# A nanobody against a Streptomyces helix-turn-helix regulator

The starting design is a 123-residue nanobody that sits across the helices and strands of its target, a helix-turn-helix transcriptional regulator from Streptomyces.

Target sequence: MAVAVSGPESGEEPIGGCAPSLTAPLAERDRVERIARVLKAVADPTRLQLLYLIQTAPGGEACVCNLTEKLGLRQPTVSHHLKTMATAGLLAREKRGTWVWYSVDRDGMRAVRDILRSPVGALI

Starting design: EVQLLESGGGEVQPGGSLRLSCAASGFTFSSYVMSWYRQAPGKQREWVSTILKVGLETYAESVKGRFTISRDNAKNTLYLQMSSLRAEDTAVYYCARKKPYTGPYGEEAMDVWGQGTLVTVKP

All structures and binding changes here are computed, with nothing measured in the lab. Numbering is sequential along each chain and follows no antibody scheme.

The binder's CDR2 lies on the helices. Its Leu56 rests against target Arg34, Ile35 and Val38, its Thr50 and Leu52 against target Asp107, and its Thr58 against target Arg110 and Ala111. From CDR3, Lys98 pairs with target Asp105 and Asp107, while Tyr101 reaches the strands. Each step makes one substitution in the template, meaning the best design so far.

## CDR3 at the strands and the aspartate pair

How would changing binder tyrosine 101 to methionine affect engagement with the target?

Prediction: It weakens engagement. The tyrosine lies against target Ala92, Arg93, Glu94 and Ser103 and hydrogen-bonds to target Glu61. The methionine variant cannot be placed reliably, perhaps because a flexible chain replaces neither the flat ring nor its hydroxyl. Tyr101 stays.

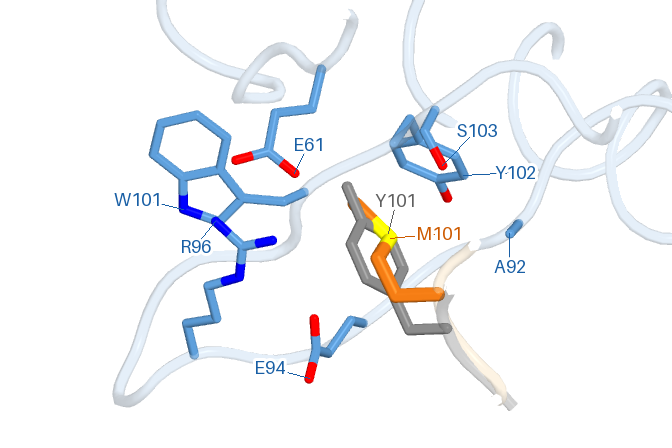
Tyrosine 101 to methionine, with the old side chain gray, the new one orange, and target residues including Glu61, Ala92 and Glu94 blue. Here and below, any dashes link polar atoms that lie close in one sampled model; the description keeps to bonds found in a majority of the models.

With binder lysine 98 changed to asparagine, would the nanobody hold on more firmly?

Prediction: No, less firmly. Lysine forms salt bridges with target Asp105 and Asp107, and with asparagine the binding geometry becomes uncertain. A short, neutral amide is probably a poor partner for two carboxylates, and the template keeps its lysine.

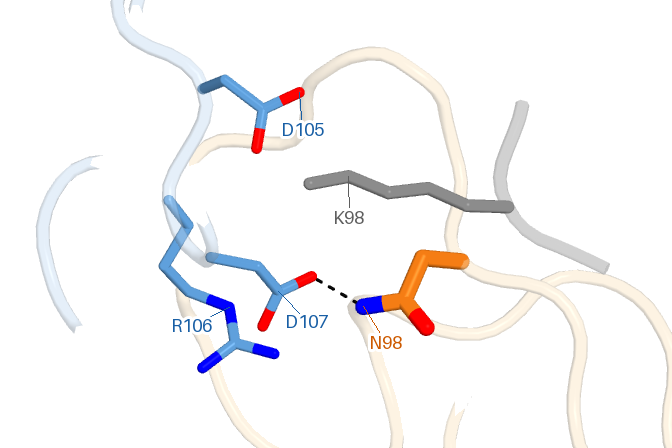
Lysine 98 to asparagine, beside target Asp105, Arg106 and Asp107.

Would changing binder tyrosine 101 to arginine make it bind any differently from the template?

Prediction: Yes, more weakly. No dependable arrangement replaces the tyrosine's contacts with the strands. Arginine could in principle pair with target Glu61, so the result suggests that a positive charge cannot make up for the ring. The starting design remains the template.

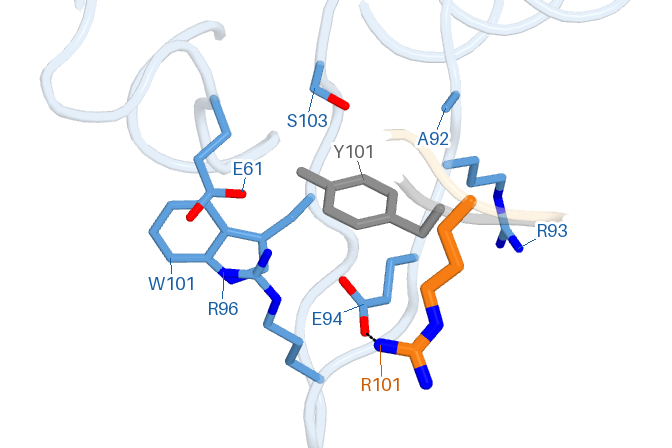
Tyrosine 101 to arginine, with target residues including Glu61, Arg93, Glu94 and Arg96.

## CDR2 facing target Arg34 and Asp107

What does changing binder glycine 55 to glutamate do to engagement?

Prediction: It strengthens engagement. Glycine only grazes target Arg31 and Arg34, whereas glutamate settles against Arg34. A negative side chain plausibly suits this positive stretch of helix, although no salt bridge is seen. Glu55 joins the template.

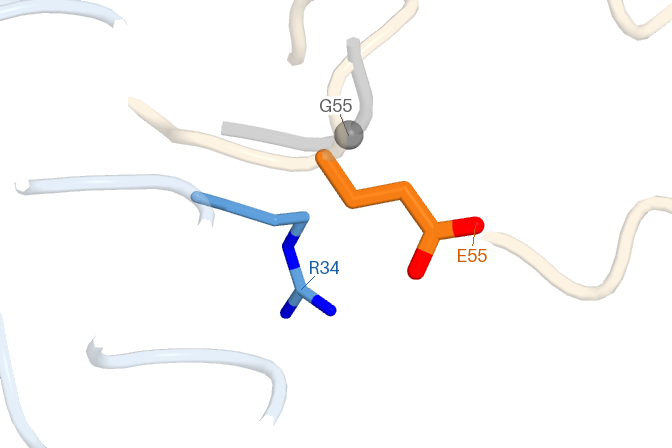
Glycine 55 to glutamate, next to target Arg34.

Would the hold be firmer with binder threonine 50 changed to lysine?

Prediction: No, far less firm. Threonine sits against target Asp107, while the lysine variant has no trustworthy placement. A nearby acid does not guarantee a useful salt bridge, and there may simply be too little room for so long a side chain. Thr50 is retained.

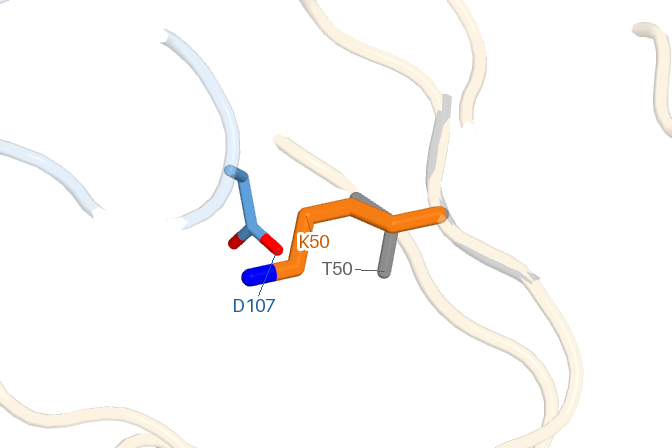
Threonine 50 to lysine near target Asp107, with the variant laid onto the template's pose.

## CDR3 near target Glu61

Does binding differ if we change binder tyrosine 101 to glycine?

Prediction: Yes, it is far weaker. Glycine has no side chain to cover the strands or reach target Glu61, and the modelled complex becomes unreliable. Taken with methionine and arginine, this points to a need for tyrosine's ring, its hydroxyl or both. The template is unchanged.

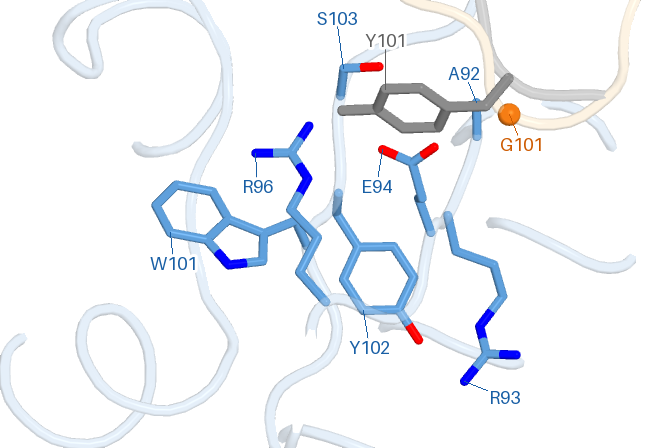
Tyrosine 101 to glycine, overlaid on the template's pose, with target residues including Ala92, Arg93, Glu94 and Ser103.

How does engagement respond to changing binder glycine 103 to threonine?

Prediction: It grows stronger. Glycine hardly reaches target Ser103, whereas threonine leans on Glu61 in a target loop. Elsewhere, binder Thr102 gains a backbone hydrogen bond to target Ser103, and binder Tyr105 meets target Arg106. Binder Lys98 loses its packing against target Asp107 but keeps the salt bridge. The benefit may therefore come from CDR3 settling differently as a whole. Thr103 is carried forward.

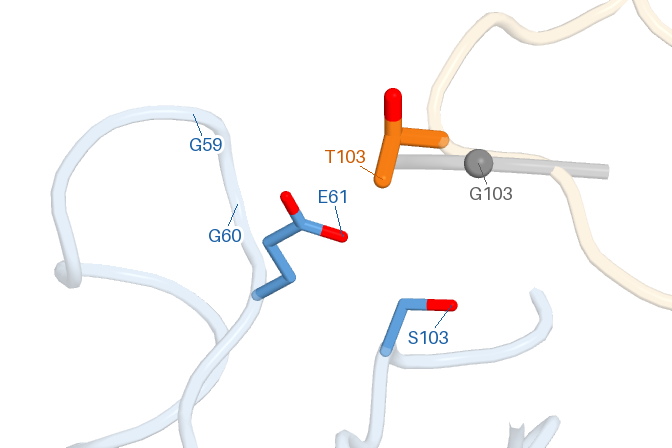
Glycine 103 to threonine, with target Gly59, Gly60, Glu61 and Ser103.

## CDR2 and CDR1 on the helices

If we change binder leucine 56 to isoleucine, does it grip more firmly?

Prediction: No, much less firmly. Leucine fits against target Arg34, Ile35 and Val38, but its isomer yields no convincing fit. Isoleucine branches closer to the backbone, so shape seems to matter here beyond hydrophobicity alone. Leu56 stays.

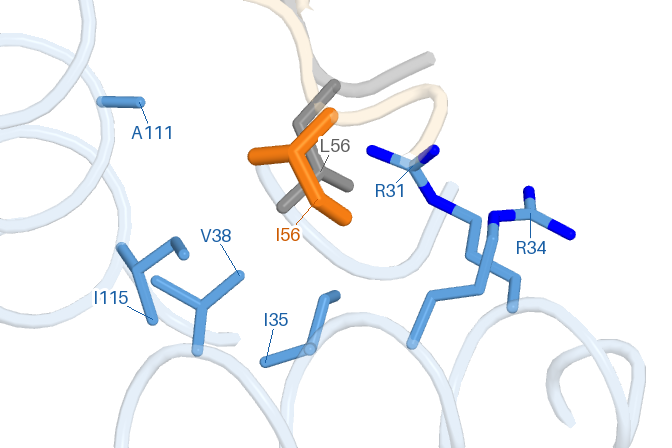
Leucine 56 to isoleucine, among target residues including Arg34, Ile35 and Val38.

Would changing binder valine 33 to tyrosine, in CDR1, make any difference to binding?

Prediction: Yes, it becomes much weaker. Valine only brushes target Asp107, and with tyrosine the binder's position is in doubt. The large ring might crowd the neighbouring binder residues that meet this aspartate. The substitution is dropped.

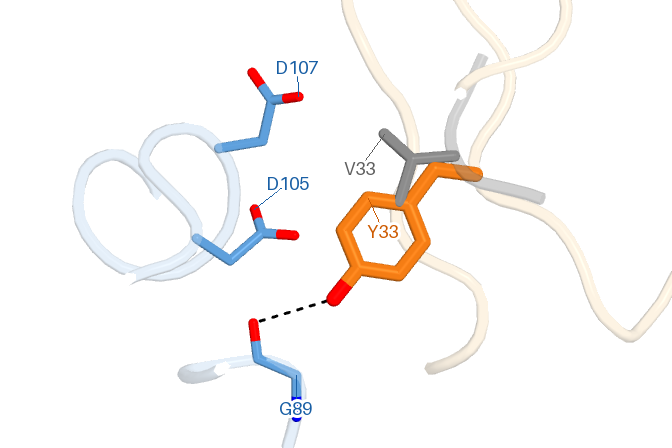
Valine 33 to tyrosine, with target Gly89, Asp105 and Asp107.

## The rim and centre of the interface

How would changing binder proline 104 to serine alter engagement?

Prediction: It strengthens engagement. Neither residue makes a lasting contact with the target, so the contacts do not explain the gain. Releasing proline's backbone constraint could help CDR3, but that is conjecture. Ser104 enters the template alongside Glu55 and Thr103.

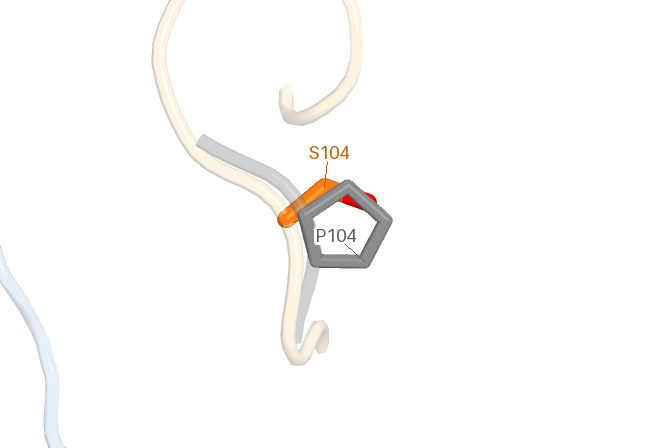
Proline 104 to serine, with no target residue close enough to be drawn.

Suppose we change binder glutamate 55 to phenylalanine: is the target held more firmly?

Prediction: No, less firmly. In the current template, glutamate only skims target Arg31 and Arg34, while phenylalanine lies against Arg34. The closer contact apparently does not repay the loss of negative charge, which can attract arginines from a distance. Glu55 is kept.

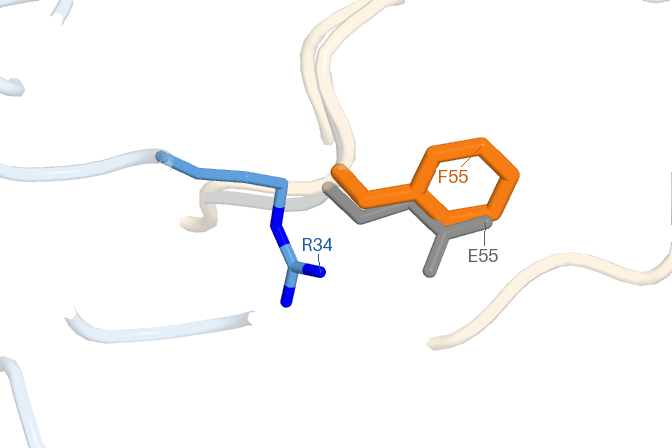
Glutamate 55 to phenylalanine, beside target Arg34.

Would the nanobody bind differently after changing its leucine 56 to phenylalanine?

Prediction: Yes, more weakly. The ring keeps contact with target Ile35 but trades Arg34 and Val38 for Arg31, Ala111 and Ile115. As with isoleucine, a hydrophobic side chain of another shape seems to match this patch less well. Leucine remains in the template.

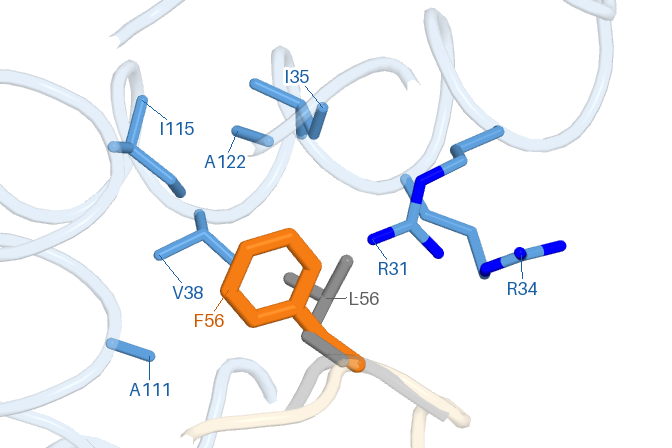
Leucine 56 to phenylalanine, with target residues including Arg31, Ile35, Ala111 and Ile115.

What happens to engagement on changing binder threonine 103 to proline?

Prediction: It weakens. Threonine's packing against target Glu61 gives way to glancing contacts with target Gly59, Gly60, Glu61 and Ser103. A salt bridge appears between binder Lys64 and target Asp114, but evidently does not compensate. Both glycine and proline lack the firm contact with Glu61, which may be why threonine does better. It stays.

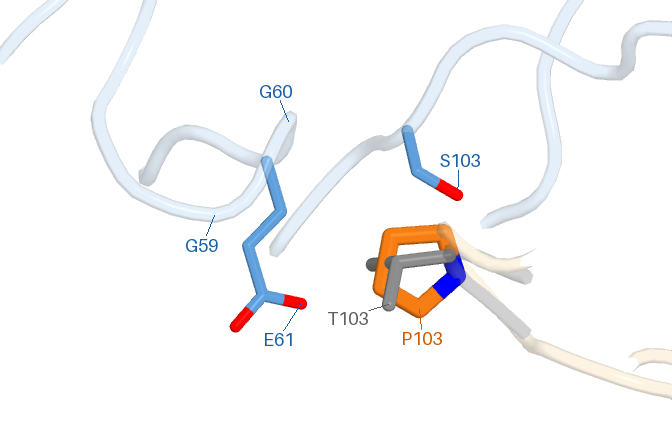
Threonine 103 to proline, with target Gly59, Gly60, Glu61 and Ser103.

Would changing binder glutamate 55 to tryptophan give a firmer hold?

Prediction: No, a far looser one. Tryptophan rests on target Arg34, where glutamate makes only light contact with Arg31 and Arg34. Like phenylalanine it gives up the charge, and its greater bulk may add to the cost. The template retains glutamate.

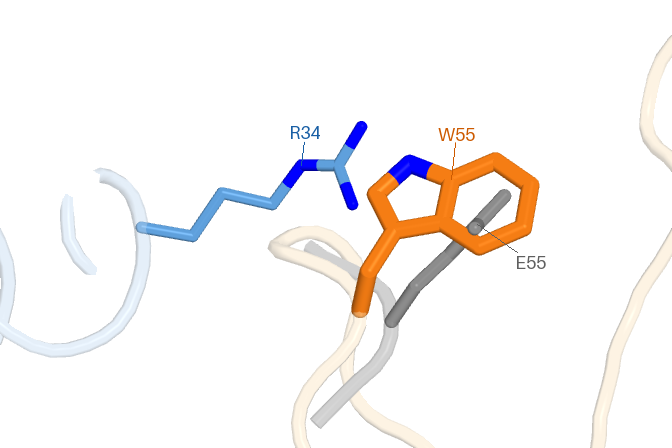
Glutamate 55 to tryptophan, beside target Arg34.

Does changing binder threonine 58 to aspartate leave binding any different?

Prediction: Yes, far weaker. Threonine nestles against target Arg110 and Ala111, whereas the aspartate variant finds no well-defined position. Despite the nearby arginine, a carboxylate may be repelled by target Asp107 and Asp114, or be costly to shield from water. Thr58 stays.

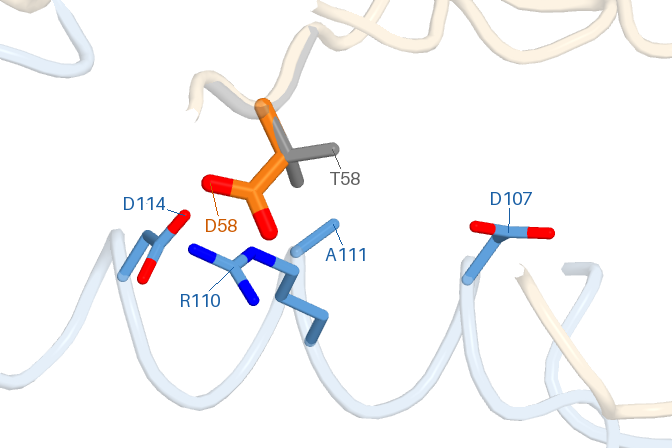
Threonine 58 to aspartate, superimposed on the template's pose, with target Asp107, Arg110, Ala111 and Asp114.

## The whole interface

The best design of the series combines glycine 55 to glutamate, glycine 103 to threonine and proline 104 to serine. It ranks far above the start, and its predicted interface is moderately confident.

Final design: EVQLLESGGGEVQPGGSLRLSCAASGFTFSSYVMSWYRQAPGKQREWVSTILKVELETYAESVKGRFTISRDNAKNTLYLQMSSLRAEDTAVYYCARKKPYTTSYGEEAMDVWGQGTLVTVKP

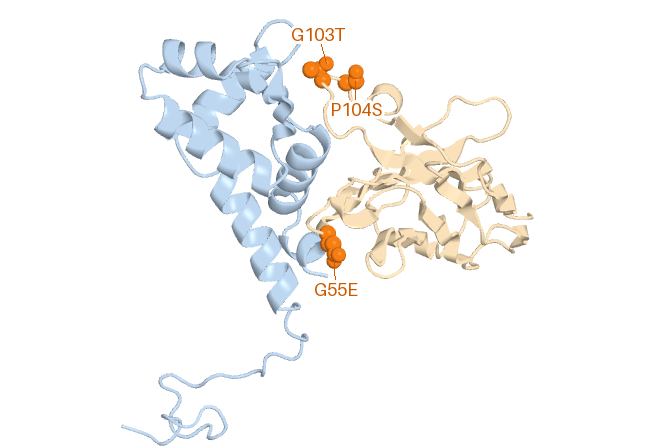
The final complex, with the target pale blue, the binder pale orange and the side chains that differ from the start as orange spheres.

Along the target's helices, the predictions favor leucine at binder position 56, compact threonines at 50 and 58, and glutamate at 55 near the arginines. Binder Glu57 and Glu61 add salt bridges to target Arg31 and Arg117 respectively, and binder Trp47 and Leu52 add packing, though no step tests these four.

In CDR3, they favor a positive Lys98 for the target's aspartate pair, an aromatic, hydrogen-bonding Tyr101 on the strands, and Thr103 against target Glu61. Serine is preferred to proline at 104, even without a steady contact.

They argue against long or bulky side chains at binder positions 33 and 50, aromatics at 55, isoleucine or phenylalanine at 56, aspartate at 58, proline at 103, and giving up Lys98 or Tyr101. On this target, an opposite charge or an added contact is expected to help only where the side chain also suits the space around it.